# Mutations at the interface of a minibinder and an XRE-family regulator

A binder for this site had to accommodate a largely polar surface, where lysine, arginine and glutamine side chains lay alongside a small nonpolar patch. Polar groups give up water when buried and generally need suitable partners in return. The target was a transcriptional regulator with an XRE-family helix-turn-helix domain, from Negativicutes, and the binder was an 87-residue helical protein.

Target sequence: MAIHIDNKLLGIKISYYRKRKGYTQYQLAERINISQSYMAKIECGFLSNCVSLGVLNNIANELEVSIDKLISLD

Starting binder: SLKKTLKGALIFMVKAAGSKGKDLAKKIVKEALKLLSEEEEVTKEAFEKIRKFLLDKLANSPEYTEELETIFKNQLDDFEIVLSRNQ

In silico complex, binder last:
């Protein structure tokens, strides 16, 4: 069963929850050990291979939101 | 300093821009850096002037893209977080 992830919507949601948590892109990227440039690409949704499950899980944990909320199409 | 931090955010807008938006980002950021150089310190009023300049120039460009707008807004929002912490 394929799970469809909308990368643009995912990026929008990550940006929303990150700003609510008070993290800059640099700060979140540093906490989850990815580059600021890669964080920016994730949030823009325009240069995506699929975000790895590991990276997605780390983002969810740092932002204290469920993966389901991040990947939901709703 | 706040000035160095904002300069870094502006430069990152160019670095993060994709090849299609890079020339436009360079043009707009060059002017924004000039405006920033004229400020002794980055007050909220000075920042709002620079934010308005960046977003107005982008919105009125025939080379506008949603992706470049997202890059600009994210960096400006991040700086606003830093600014509020230094008030």
């Amino acid at each position: 069963m394929a799970i469809h992830i909308d990368n643009k919507l995912l990026g929008i949601k990550i940006s929303y929850y990150r700003k609510r948590k008070g993290y800059t892109q640099y700060q979140l990227a540093e906490r989850i050990n990815i580059s600021q440039s890669y964080m920016a690409k994730i949030e823009c949704g325009f240069l995506s291979n699929c975000v790895s499950l590991g990276v997605l899980n780390n983002i969810a944990n740092e932002l204290e939101v469920s993966i389901d909320k991040l990947i939901s199409l709703d | 300093s706040l000035k160095k931090t904002l300069k870094g955010a502006l430069i990152f807008m160019v670095k993060a821009a994709g090849s299609k938006g890079k020339d436009l980002a360079k043009k707009i950021v060059k002017e924004a850096l000039k405006l920033l150089s004229e400020e002794e310190e980055v007050t909220k009023e000075a920042f709002e002037k620079i934010r308005k300049f960046l977003l107005d120039k982008l919105a009125n460009s025939p080379e506008y893209t949603e992706e470049l707008e997202t890059i600009f807004k994210n960096q400006l929002d991040d700086f606003e977080i830093v600014l509020s912490r230094n008030q």

All structures and binding changes described here came from computational prediction, and none was measured.

The starting binder engaged the target mainly through helix 4, which ran from target K8, past F46 and C44, across S15, R18, K19 and Q25, to the loop containing G22. From helix 1, binder F12 rested against target Q36, S37 and A40. Each mutant was built from, and compared with, the best design so far.

## E66D and I81S

The mutations E66D and I81S were predicted to weaken binding. Binder E66 had formed a salt bridge with target K8, and I81 had rested on target G22, both from helix 4. The mutant could not be placed reliably, but aspartate's shorter reach or serine's smaller nonpolar surface may have been responsible.

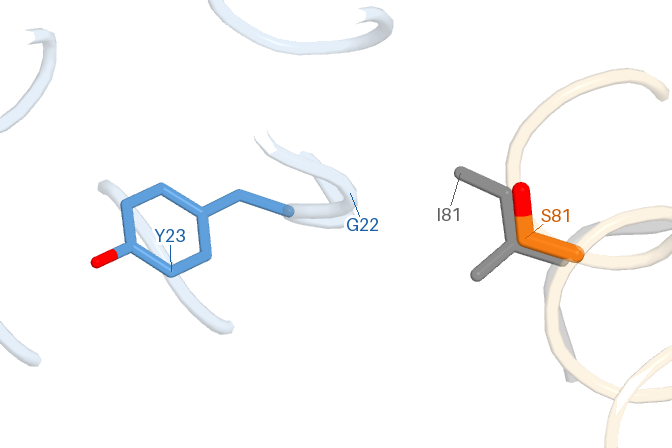
I81S near target G22 and Y23, with the mutant laid onto the earlier pose, the old side chain gray, the new one orange and target residues blue. Dashes in these pictures mark polar contacts in a single prediction; a bond that most other predictions lack is treated as absent in the text.

## E66I and E67K

The E66I and E67K substitutions reduced predicted affinity, leaving the binding mode uncertain. Isoleucine could not maintain the salt bridge to target K8, while lysine reversed the charge of a residue that had lain against target F46. Together they made this end of helix 4 more positive, which probably suited the nearby target lysine poorly.

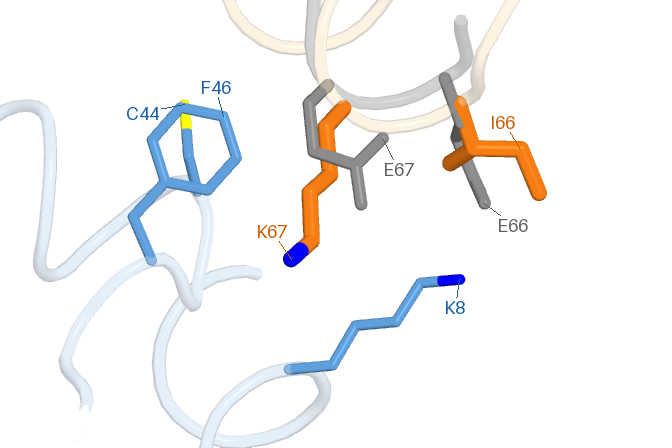
E66I and E67K with target K8, C44 and F46.

## F12Q and D78E

Modelled binding deteriorated after F12Q and D78E, and no dependable complex emerged. Glutamine replaced the aromatic ring that had covered target Q36, S37 and A40. Binder D78 had paired with target R18, touched T24 and hydrogen-bonded to the Q25 backbone. Glutamate retained the charge, but may have been too long for that arrangement.

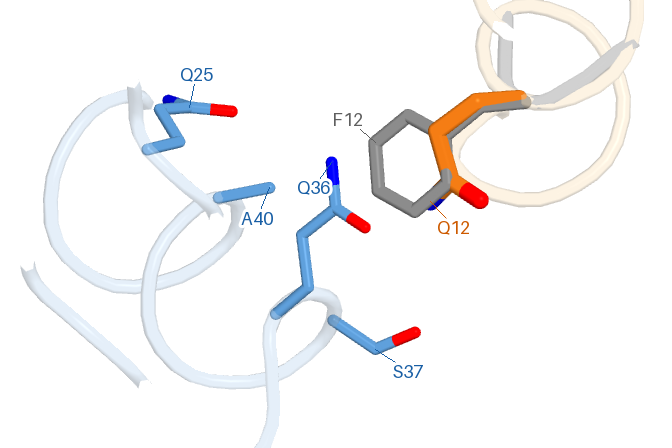
F12Q laid onto the earlier pose, near target Q25, Q36, S37 and A40.

## D77Y and R85S

Under D77Y and R85S, computed affinity moved downward. Binder D77 had lain along target K19 and formed a salt bridge with it, and R85 had hydrogen-bonded to the backbone of target G22. The mutant's position was unresolved, although tyrosine lacked the charge for the former interaction and serine probably lacked the reach for the latter.

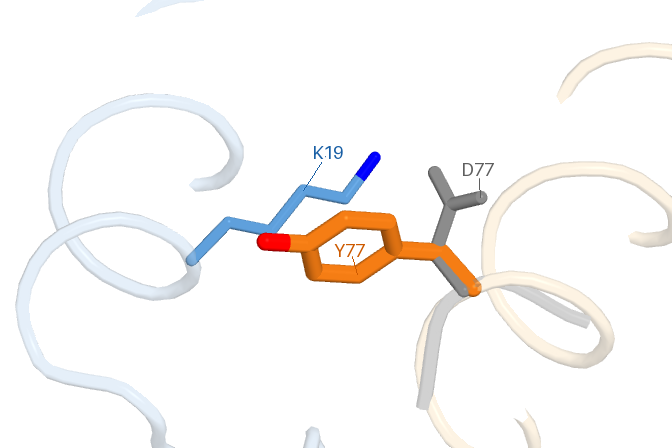
D77Y beside target K19.

## A16E and I81M

The prediction for A16E and I81M was much stronger binding. In helix 1, A16 had only grazed target F46, whereas E16 lay against target S37, hydrogen-bonded to it and formed a salt bridge with K41. In helix 4, the longer, flexible methionine extended the contact from target G22 to T24. Charge pairing and broader packing may both have contributed, and this mutant became the best design so far.

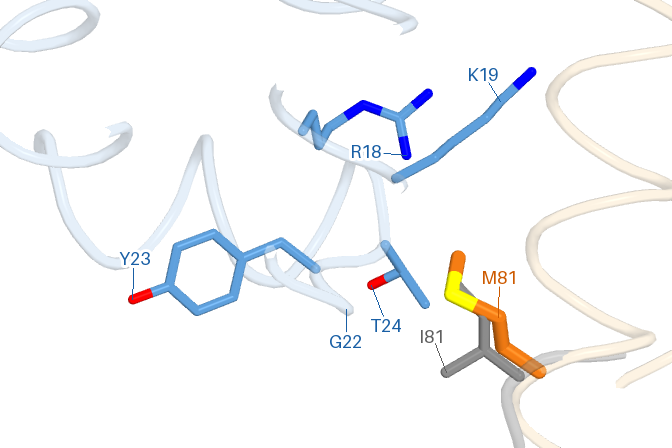
I81M with target R18, K19, G22, Y23 and T24.

## F12Y, N74E and Q75L

The F12Y, N74E and Q75L substitutions lowered predicted affinity, and the binder adopted a different pose. Binder N74 had hydrogen-bonded to target S15, K19 and E43, and Q75 to target Q25, but both replacements now lay against target Y16. Binder Y12 left the Q36, S37 and A40 surface for target K13, Y17 and D74, hydrogen-bonding to Y17. The new contacts apparently did not compensate for the lost polar network.

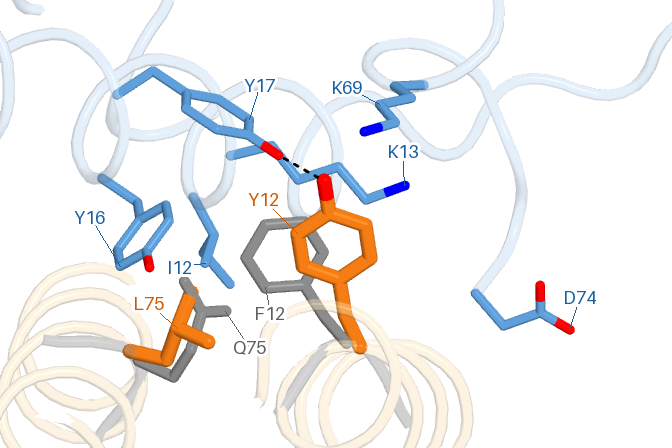
F12Y and Q75L, with the old binder laid onto the new pose, near target K13, Y16, Y17 and D74.

## E16S, G18L and N74E

Predicted binding deteriorated sharply after E16S, G18L and N74E, with no well-defined placement on the target. Serine removed the charge that had paired with target K41. Glutamate at binder position 74 could not donate hydrogen bonds and may have been repelled by target E43. Binder G18 had made no stable target contact, but leucine could have strained its loop.

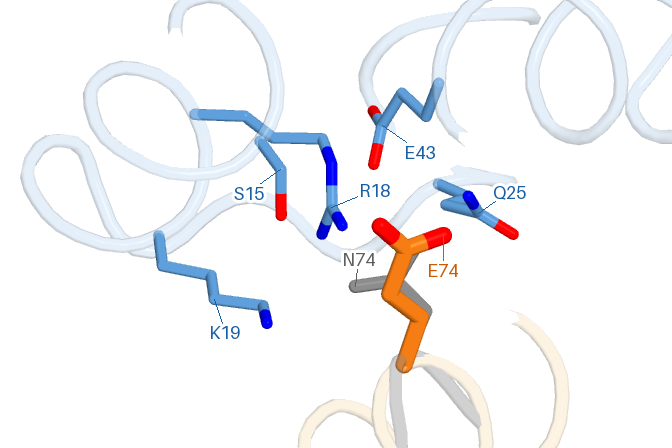
N74E laid onto the earlier pose, near target S15, R18, K19, Q25 and E43.

## E16T, Q75S and D78N

Under E16T, Q75S and D78N, modelled affinity fell steeply, and the geometry of the complex became doubtful. The mutations neutralized the binder's partners for target K41 and R18 and shortened the side chain that had reached target Q25. All the replacements were polar, suggesting that polarity without the appropriate charge or length was insufficient.

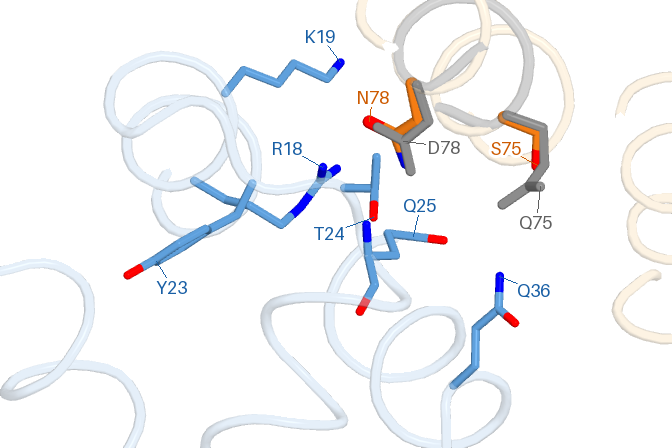
Q75S and D78N laid onto the earlier pose, near target R18, T24, Q25 and Q36.

## I11E and K27R

I11E and K27R were expected to strengthen binding. Neither position 11 in helix 1 nor position 27 in helix 2 touched the target consistently, before or after mutation, so the contacts did not explain the gain. Added negative charge might have favored the basic target surface from a distance. Both mutations were carried forward.

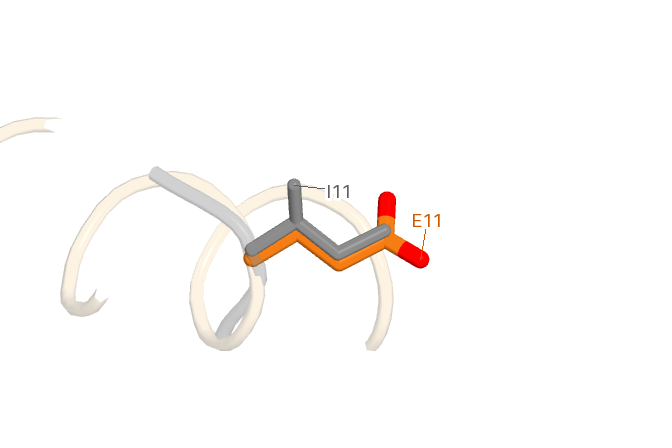
I11E, with no target residue close enough to be drawn.

## E66W and N74D

The E66W and N74D substitutions greatly reduced computed affinity, and the mutant found no convincing orientation. Tryptophan put a bulky, neutral ring in place of the glutamate that had lain against target K8 and paired with its charge. Aspartate preserved the size of binder N74 but exchanged its hydrogen-bond donor for a negative charge, plausibly a poor match for target E43.

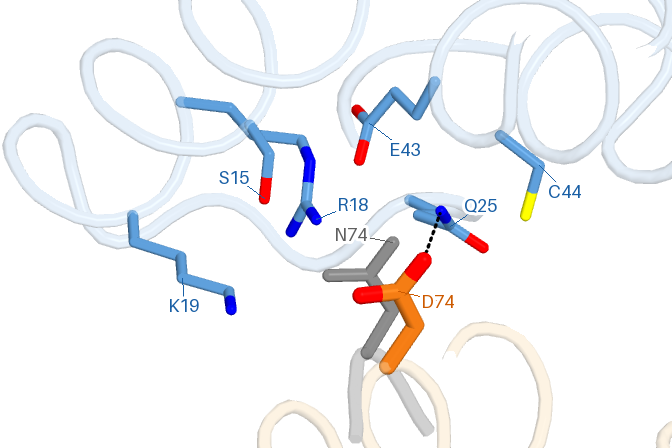
N74D with target S15, R18, K19 and E43.

## E16A and L35I

Modelled binding worsened after E16A and L35I. Restoring alanine removed the hydrogen bond and packing with target S37 and the salt bridge with K41, whereas position 35 in helix 2 remained out of steady contact. Loss of the glutamate was the likelier cause, though an indirect effect of L35I could not be excluded.

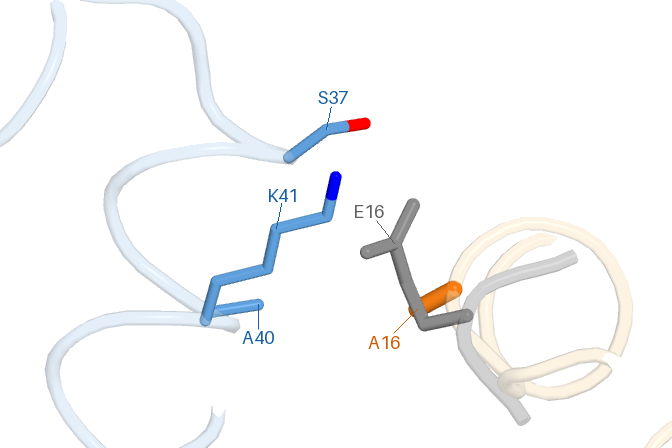
E16A with target S37, A40 and K41.

## I71V and R85Q

Under I71V and R85Q, predicted affinity dropped markedly. Valine, like the isoleucine before it, only brushed target C44, but glutamine lost the hydrogen bond to the backbone of target G22. Binder E66 also ceased to lie against target K8. Arginine's reach may have secured the end of helix 4, although the smaller valine could also have loosened the helix's seating.

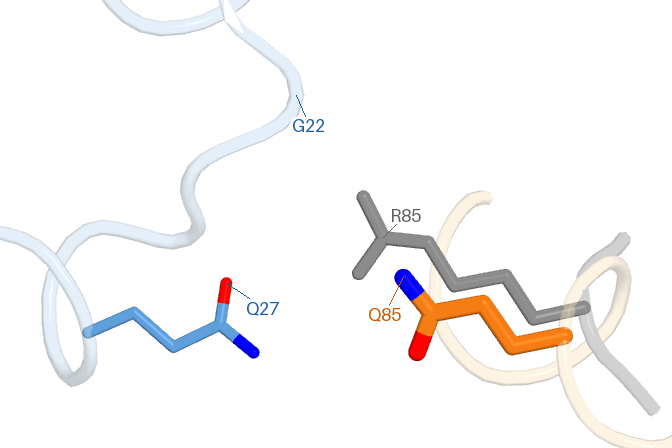
R85Q with target G22 and Q27.

## F12D, R27K and N74S

The expectation for F12D, R27K and N74S was far weaker binding, and no trustworthy pose was obtained. Aspartate introduced a charge where a ring had covered target Q36, S37 and A40. Serine was probably too short to link target S15, K19 and E43 as asparagine had. R27K restored the original lysine at a position without regular target contact.

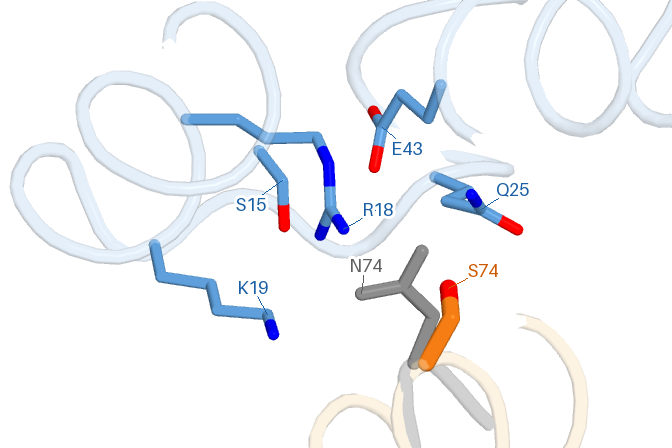
N74S laid onto the earlier pose, near target S15, K19 and E43.

## F12S and N74Y

The F12S and N74Y substitutions cut predicted affinity severely, leaving the binder without a clear placement. Serine removed most of the surface that had met target Q36, S37 and A40, while tyrosine put a large ring where a compact amide had linked S15, K19 and E43. An unfilled space, crowding, or both could have accounted for the loss.

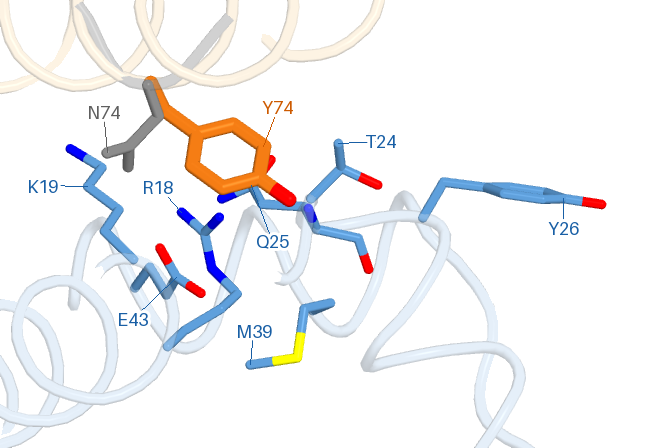
N74Y laid onto the earlier pose, near target R18, K19, Q25 and E43.

## L35M, E67H and T70I

Computed binding improved after L35M, E67H and T70I. Binder E67 had by then only skimmed target C44 and F46, whereas the histidine ring sat against both. Isoleucine kept threonine's contact with C44 while offering a wholly nonpolar side chain, and M35 made no persistent target contact. Better coverage of this hydrophobic patch may have outweighed the loss of E66's packing against target K8. This mutant became the best design so far.

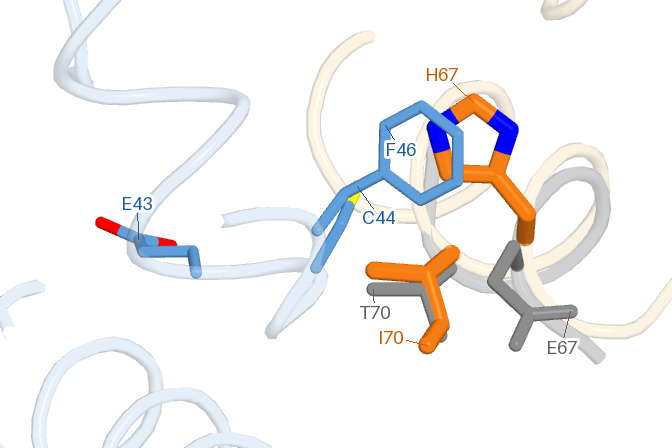
E67H and T70I with target E43, C44 and F46.

## D56E and S84K

Under D56E and S84K, modelled affinity remained about the same. Neither position 56 in helix 3 nor position 84 in helix 4 engaged the target steadily in either design, consistent with the lack of effect. The mutations were not retained.

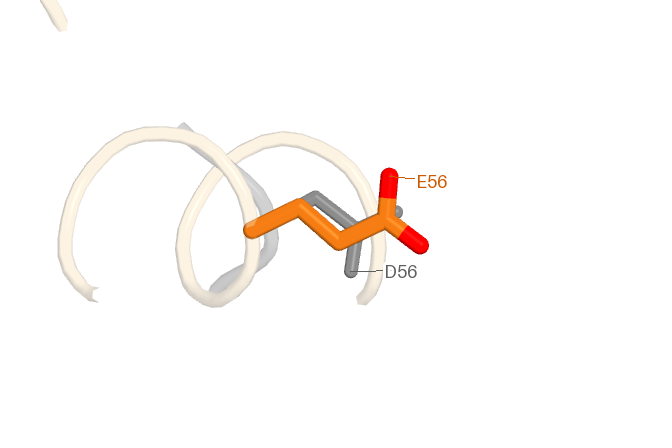
D56E, with no target residue near enough to be drawn.

## K20D, K49R and D56E

K20D, K49R and D56E were predicted to weaken binding. Binder D20, in helix 2, gained a glancing contact with target F46, while both helix 3 positions stayed out of regular contact. Elsewhere, binder M81 lost its packing against target Y23. A carboxylate beside the nonpolar ring may have been unfavorable, but the contacts offered only a partial explanation.

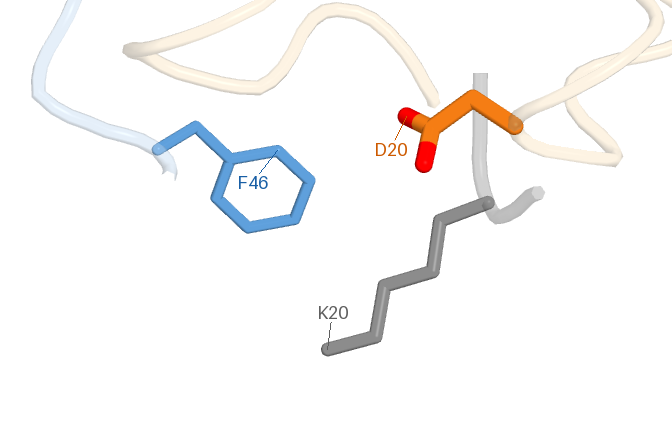
K20D beside target F46, with the old binder laid onto the new pose.

## The best design

The best design overall carried I11E, A16E, K27R, L35M, E67H, T70I and I81M. It was predicted to bind far better than the starting binder, through a confidently modelled interface.

Final binder: SLKKTLKGALEFMVKEAGSKGKDLAKRIVKEALKMLSEEEEVTKEAFEKIRKFLLDKLANSPEYTEHLEIIFKNQLDDFEMVLSRNQ

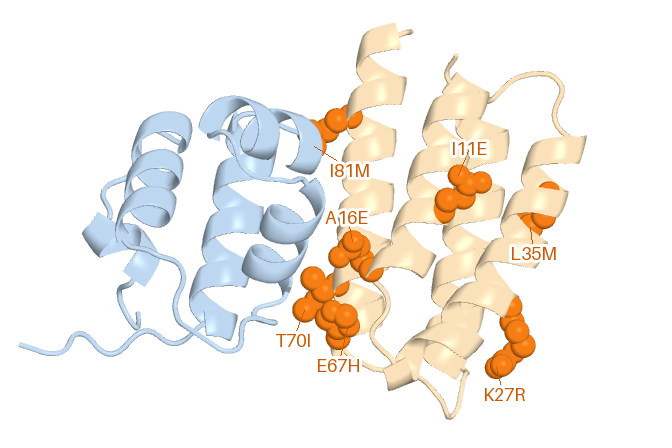
The final complex, with the target pale blue, the binder pale orange and side chains that differ from the start as orange spheres.

## What the target favored

Because mutations came in groups, preferences at individual positions remained inferences. The predictions favored a polar center on helix 4, with a compact amide, N74, between target S15, K19 and E43, and Q75 reaching target Q25. Around it they favored acidic partners for the target's basic residues: binder E16 for K41, E66 for K8, D77 for K19 and D78 for R18.

Packing contacts flanked this network. The predictions favored phenylalanine at binder position 12 over target Q36, S37 and A40, histidine at 67 against C44 and F46, and isoleucines at 70 and 71 against C44. At the target's G22 to T24 loop, they favored a flexible methionine at binder position 81 and a long hydrogen-bond donor, R85, for the backbone.

The predictions disfavored mutants that neutralized or resized the acidic partners, shortened Q75 or R85, or replaced F12 with a more polar residue. Every mutant that replaced N74, whether with an acidic, smaller or bulkier side chain, was also predicted to bind less well.